Engineer: The target is a bacterial NIPSNAP family protein: MYQLRIYKVNPEKREAFHDRFKNHAMRIMQKYEFSMVAMWESFTEHDLEFIYILDWPDIETMKIQWEAFLADQEWIDIKKKMDLDIGEPVLQVTDRILNPIEYSPISTIQVP

The starting binder is a nanobody: EVQLVESGGGLVQAGGSLRLSCVASGITLELIALAWYRQPPGNERDWVATIVDDITSYADSVKGRFTVSRDNAKNTLYLQMNSLEPEDTATYYCWDDYFYIWGQGTLVTVSS

Computed backbone of the complex, before any changes:
Amino acid sequence: MYQLRIYKVNPEKREAFHDRFKNHAMRIMQKYEFSMVAMWESFTEHDLEFIYILDWPDIETMKIQWEAFLADQEWIDIKKKMDLDIGEPVLQVTDRILNPIEYSPISTIQVP
Amino acid sequence: EVQLVESGGGLVQAGGSLRLSCVASGITLELIALAWYRQPPGNERDWVATIVDDITSYADSVKGRFTVSRDNAKNTLYLQMNSLEPEDTATYYCWDDYFYIWGQGTLVTVSS
């Protein structure tokens, strides 16, 4: 199953958000066996969105690994420091569970 | 739509107790990572307590006096505040670290 995450990001903190995600979030997510499929950035008239998809075997595993990731002390400290220094760049997150559709040109996503 | 609604604030005498509640709606049953923050009048928002799964942590200023807990069956986060001091006067906010959303806040006033 796939999990879609859509982050609404403060455009004034775009660079700080990407630095945190690239240099810290991805590495710590890998520690907890997150399978990152792909990431995108999207601009609308007034919104900056960062979008990514995770691959999970099931919902129970997803919950366990998310709890472990969010409880990780290094991750907690990184977020606290950024919030103190410049304020939290993420304004809101939308979360969706996606099921593959067989007739899609890419119905199963292979991570290299 | 995920929403957080705090309640249980009010006026209390120093040395008294209050129990704050934060009810989540628009999600199925589990809040993965939850925290309490407070904003004293005219001041910055301060971290108070966090609960991820069954792991709790507290700011030094509230250790031993405040207890965070949750009831997943009721989709509710609690903050039990004991031995209240005038310095605890603030608007208290519930925060979800999975969705990056805030509640509207509930005011606690501790009189001397």

How does it sit?

Analyst: All structures and binding outcomes here are computed, and none is measured. Numbering runs sequentially along each chain. The binder's CDR1 and CDR2 rest against the target helix spanning K63 to L70, while CDR3 reaches the strands carrying target R5 and Q92 to D95.

Engineer: Suppose we make E30Q+D53N+Y100E. Binder E30 forms a salt bridge with target K63, D53 lies near target E67, and Y100 covers target E88, V90, Q92 and V93. Is that an upgrade?

Analyst: No, a large predicted downgrade, with no reliable pose. Glutamate at 100 may give up ring packing while repelling target E88.

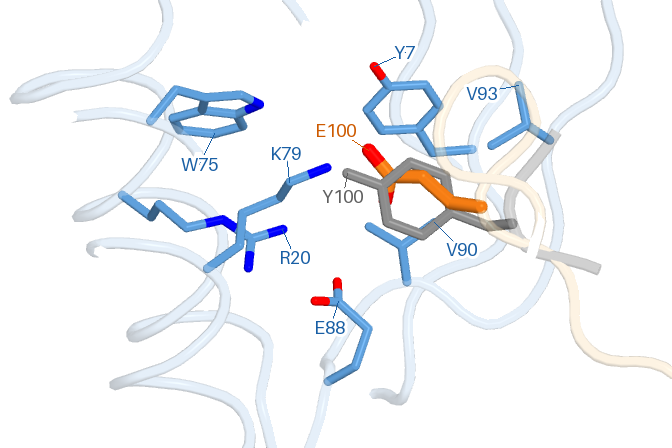
Y100E near target E88, V90 and V93, with the old side chain gray, the new one orange and target residues blue. Throughout, dashed lines are the polar contacts of just the one model drawn; the text goes by what most predictions agree on, which may be fewer bonds.

Engineer: Does V52I+F99V+Y100S make a weaker binder? V52 touches target E67, L70 and A71; F99 touches target D95 and hydrogen-bonds backbone to backbone with target V93.

Analyst: Yes, it is predicted to be weaker. V99 touches target V93 without that bond, I52 loses target L70, and serine only grazes the tyrosine's site. Any of these losses could contribute.

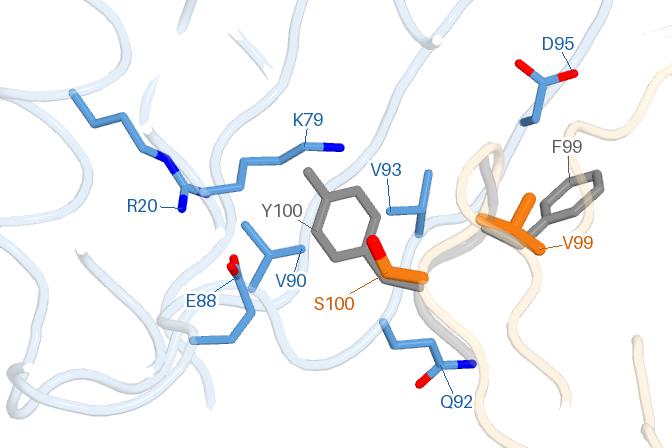
Y100S+F99V near target V90, V93 and D95.

Engineer: Could V52I+Y98L+Y100R weaken the interaction? Y98 hydrogen-bonds to target Q3, R5 and D95 and leans on target W66 and L70.

Analyst: Yes, a large weakening is expected, and no clear pose emerges. Arginine may be a poor partner for target V90 and V93.

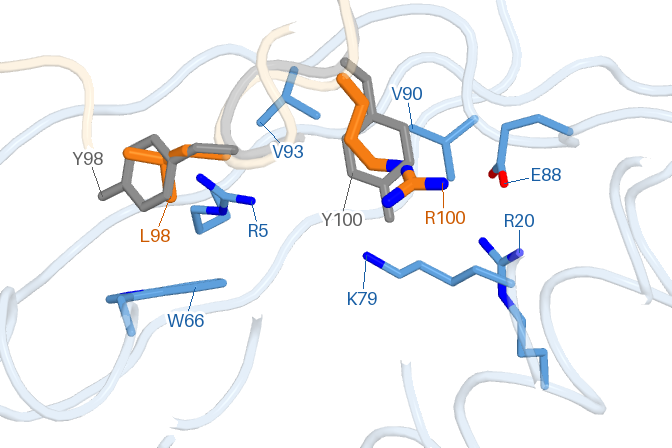
Y100R+Y98L near target R5, W66 and V90.

Engineer: Predict the effect of V52L+D97N+Y98F on complex formation. D97 has a salt bridge to target K79.

Analyst: It is predicted to be strongly disfavoured, with placement uncertain. Removing D97's charge and Y98's hydroxyl plausibly costs polar contacts.

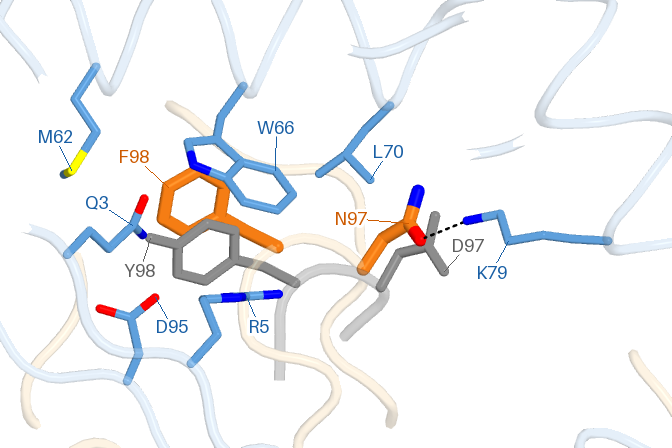
Y98F+D97N near target Q3, K79 and D95.

Engineer: How would A33T+D97G+Y100R change engagement? A33 rests on target L70.

Analyst: Modelled engagement weakens sharply, leaving no dependable pose. Losing both the acid facing target K79 and the ring at 100 may be responsible.

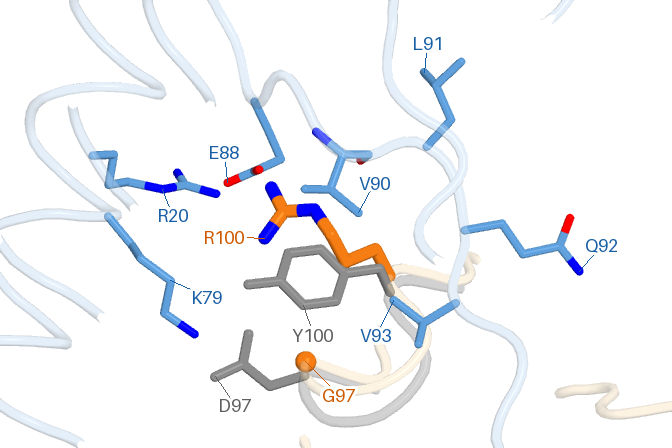
Y100R+D97G laid onto the earlier pose, near target K79, E88 and V90.

Engineer: Would D53E+Y98K+Y100D be an upgrade? It replaces the acid beside target E67 and both strand-facing tyrosines.

Analyst: No, a steep computed downgrade, without a trustworthy pose. Lysine could repel target R5, and aspartate target E88.

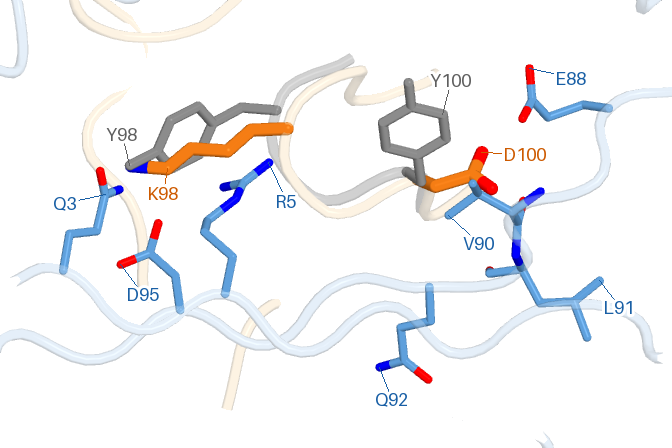
Y98K+Y100D laid onto the earlier pose, near target R5, E88 and D95.

Engineer: Does I32V+D97L+Y98G weaken the binder? I32 sits against target W66 and E67.

Analyst: Yes, greatly, in the prediction, and the pose is unresolved. Glycine presumably empties Y98's site, and leucine cannot pair with target K79's charge.

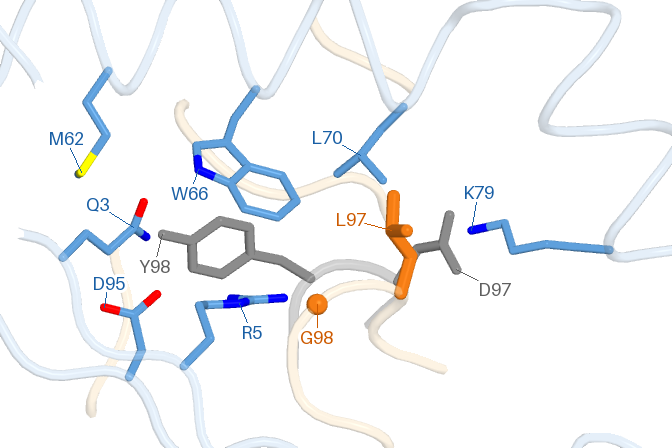
Y98G+D97L laid onto the earlier pose, near target W66, L70 and K79.

Engineer: Could I32M+V52I+Y100L weaken the interaction? It changes two helix contacts and the ring over target V90.

Analyst: Yes, it is expected to weaken it severely. With no reliable pose the cause is unclear, but keeping these positions hydrophobic appears insufficient.

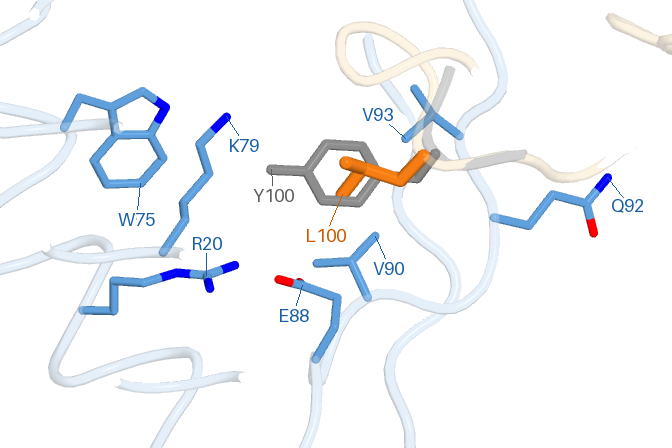
Y100L near target E88, V90 and V93.

Engineer: What is predicted for D97A+Y98R+Y100P, replacing residues that meet target K79, R5 and V90?

Analyst: Complex formation is predicted to be heavily disfavoured, with no settled placement. Proline may distort CDR3, while alanine removes its salt-bridging acid.

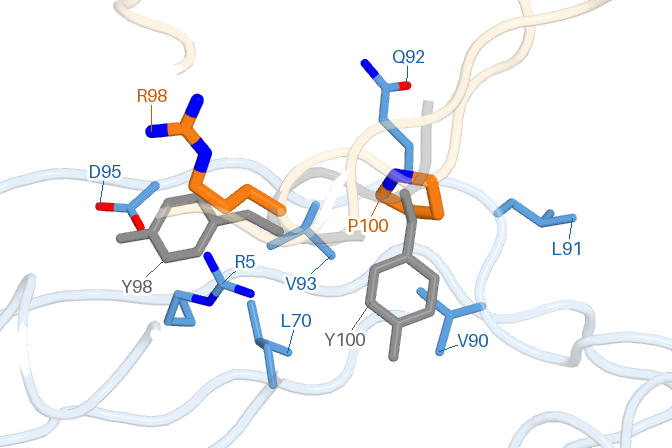
Y98R+Y100P laid onto the earlier pose, near target R5, V93 and D95.

Engineer: How would D97A+F99N+Y100E change engagement? The old residues meet target K79, D95 and E88.

Analyst: Computed engagement falls steeply, and no convincing pose remains. Again, the lost acid at 97 and ring at 100 are plausible causes.

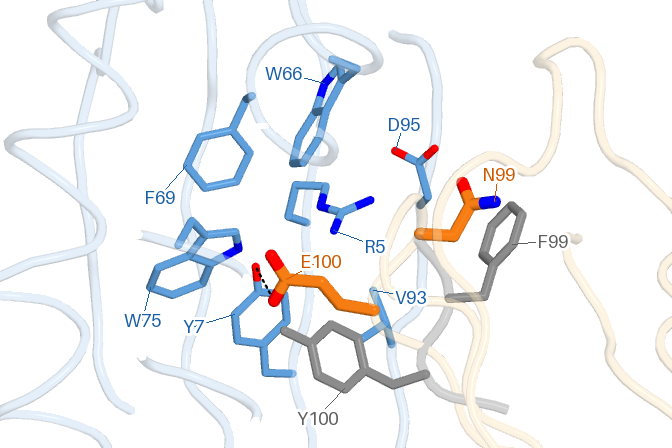
Y100E+F99N with target R5, V93 and D95.

Engineer: Suppose the starting design takes L29T+I55K+F99R. L29 and I55 make no lasting target contact, while F99 touches target V93 and D95. Is that an upgrade?

Analyst: Yes, a predicted upgrade, and all three carry forward in the best design so far. R99 keeps the backbone bond to target V93, T29 brushes target D95, and K55 has no steady partner. Added positive charge might suit the nearby target acids, but the contacts do not clearly explain the gain.

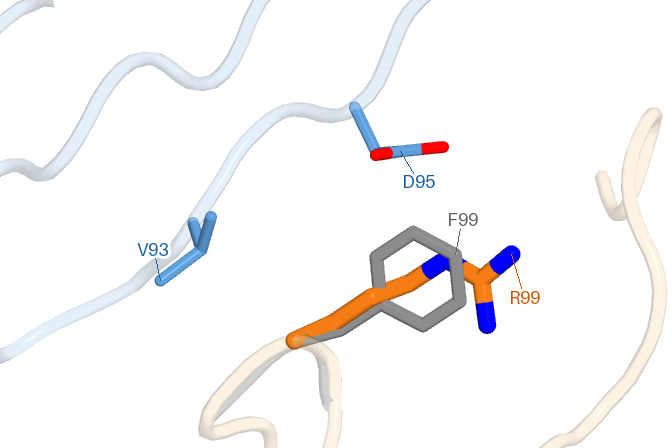
F99R near target V93 and D95.

Engineer: Does adding D53M+R99P+Y100A make it weaker? Those residues currently meet target E67, V93 and V90.

Analyst: Yes, far weaker by prediction. The pose shifts: binder Y37 gains a hydrogen bond to target D83, but the salt bridge to target K63 goes. M53 and P99 only graze the surface, and A100 retains just target V93. Proline lacks an amide hydrogen and restricts the backbone, which may explain the lost bond at 99.

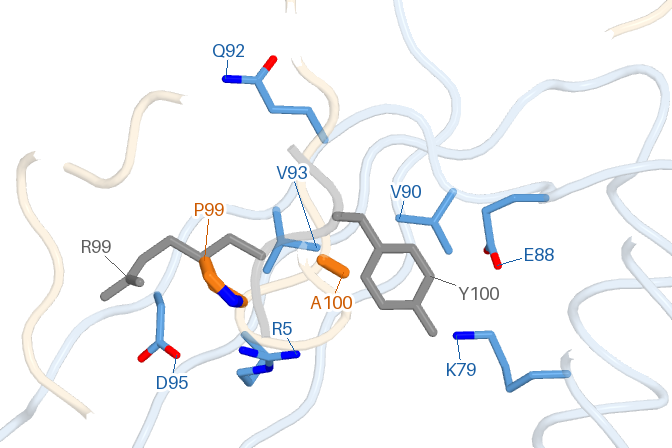
Y100A+R99P near target V90, V93 and D95.

Engineer: Could A33G+V52Y+Y100W weaken the interaction? A33 touches target L70, V52 now just target E67, and Y100 the patch around target V90.

Analyst: Yes, weakening is predicted. Y52 spreads along the helix and W100 hydrogen-bonds to target V90's backbone, but Y98 loses packing against target R5 and L70, and R99 loses its backbone bond. The larger rings may displace CDR3.

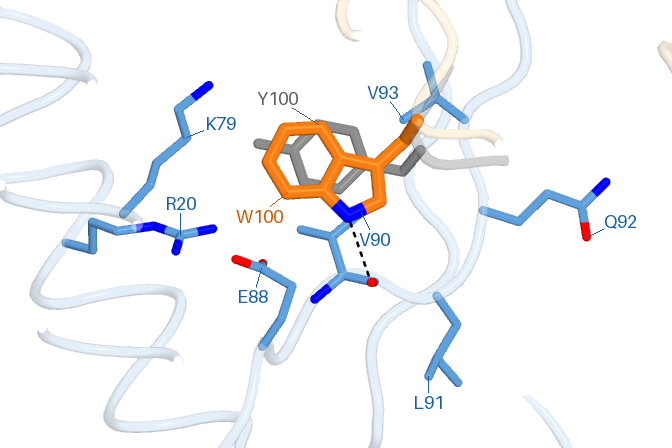
Y100W near target K79, E88 and V90.

Engineer: Predict the outcome of I32H+Y98T+R99E. I32 touches target K63, W66 and E67, Y98 also meets W66, and R99 bonds to target V93.

Analyst: Complex formation is predicted to be strongly disfavoured, with the pose uncertain. More polar residues may suit target W66 poorly, and glutamate could repel target D95.

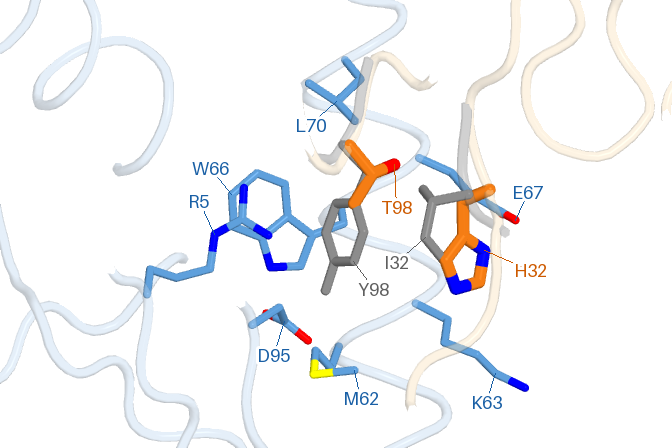
Y98T+I32H laid onto the earlier pose, near target K63, W66 and L70.

Engineer: How would E30R+R99L+Y100F change engagement? E30 pairs with target K63, and the other two meet target V93.

Analyst: Modelled engagement weakens greatly, despite a new contact between binder W47 and target K80. R30 puts positive charge beside target K63, L99 lacks the backbone bond, and F100 loses target Q92. Repulsion and looser strand contact probably combine.

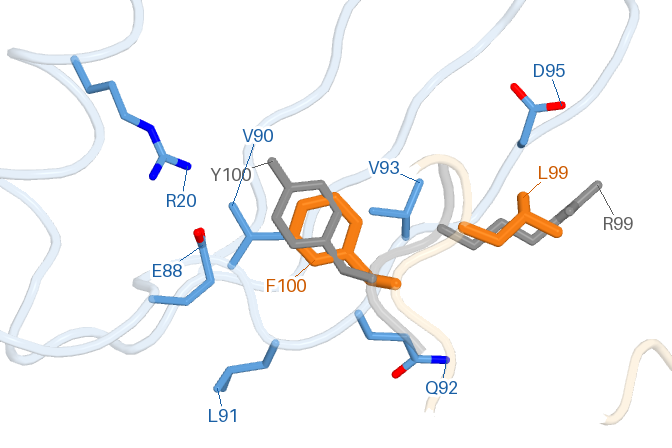
Y100F+R99L near target Q92, V93 and D95.

Engineer: Suppose we swap in E30W+D97F+Y100V, replacing the partners of target K63, K79 and V90. Is that an upgrade?

Analyst: No, a large predicted downgrade, with no credible pose. Hydrophobic side chains apparently cannot stand in for both acids and the tyrosine together.

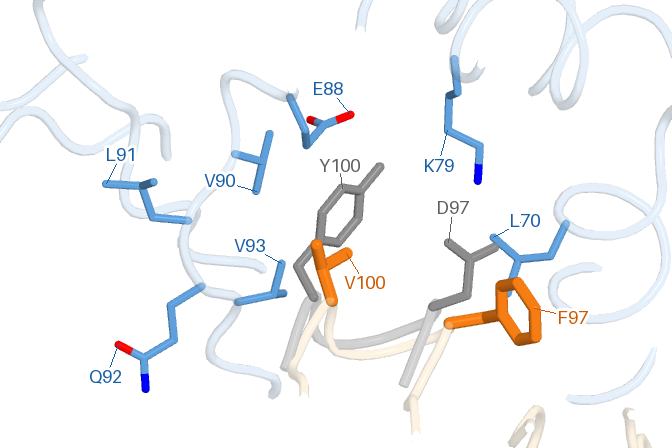
Y100V+D97F laid onto the earlier pose, near target K79, V90 and V93.

Engineer: Does V52T+D53Y+D54T make a weaker binder? V52 and D53 touch target E67, while D54 has no steady contact.

Analyst: No, a stronger one is predicted, and it becomes the best design so far. Target E67 now hydrogen-bonds with T52, T54 and, through a backbone bond, Y53, which also rests on target K63. T29 and I32 gain packing, though E30's salt bridge goes. Replacing acids near E67 with hydrogen-bond donors likely helps, but no single substitution can take the credit.

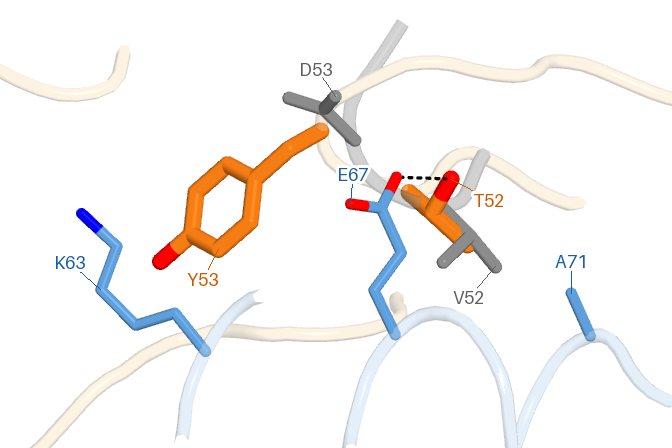
D53Y+V52T near target K63, E67 and A71.

Engineer: Could T29S+I32L+Y98L weaken that design? T29 now hydrogen-bonds to target D95 and touches target R96 and I97; I32 and Y98 share target W66 and L70.

Analyst: Unlikely; predicted binding stays similar, so these are not carried forward. Both leucines keep target W66 but lose L70, and L98 retains the backbone bond to target R5 while losing the tyrosine's other hydrogen bonds. S29 still bonds to target D95. A restored E30 salt bridge and new bonds from binder T28 and Y53 to target D95 and E60 may compensate.

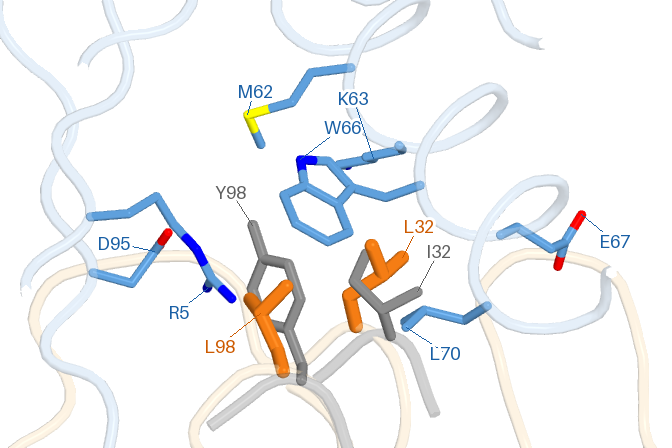
Y98L+I32L near target R5, W66 and L70.

Engineer: Which design is best overall?

Analyst: The one carrying L29T+V52T+D53Y+D54T+I55K+F99R, with a confidently modelled interface and far better predicted binding than the start: EVQLVESGGGLVQAGGSLRLSCVASGITTELIALAWYRQPPGNERDWVATITYTKTSYADSVKGRFTVSRDNAKNTLYLQMNSLEPEDTATYYCWDDYRYIWGQGTLVTVSS

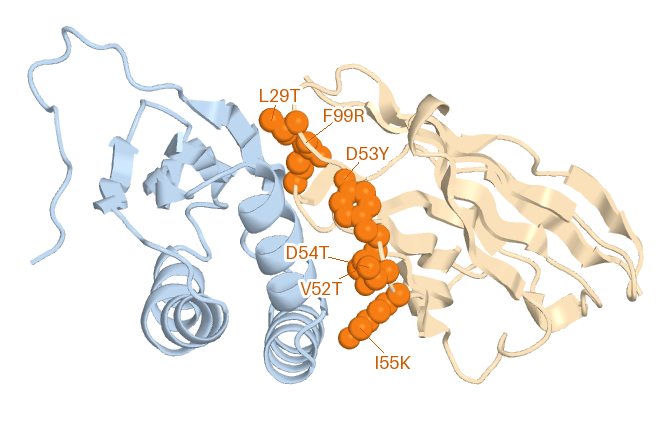
The whole final complex, with the target pale blue, the binder pale orange and side chains that differ from the start as orange spheres.

Engineer: What does this target want from a binder?

Analyst: The predictions favour neutral hydrogen-bonding residues at binder positions 52 to 54 around target E67, a small hydroxyl-bearing residue at 29 beside target D95, and an aliphatic one at 32 against target W66.

In CDR3, they favour aspartate at 97 for target K79 and tyrosine at 98 between target R5 and W66, though leucine is tolerated there in one combination. Position 99 does best when it keeps its backbone bond to target V93, as arginine and phenylalanine can. Tyrosine is favoured at 100, over target E88, V90 and V93: every design replacing it fares worse.

Because the substitutions come in groups, each preference is an inference. The predictions argue against proline in this stretch of CDR3, stripping its large side chains, and placing like charges beside target K63, E67 or E88.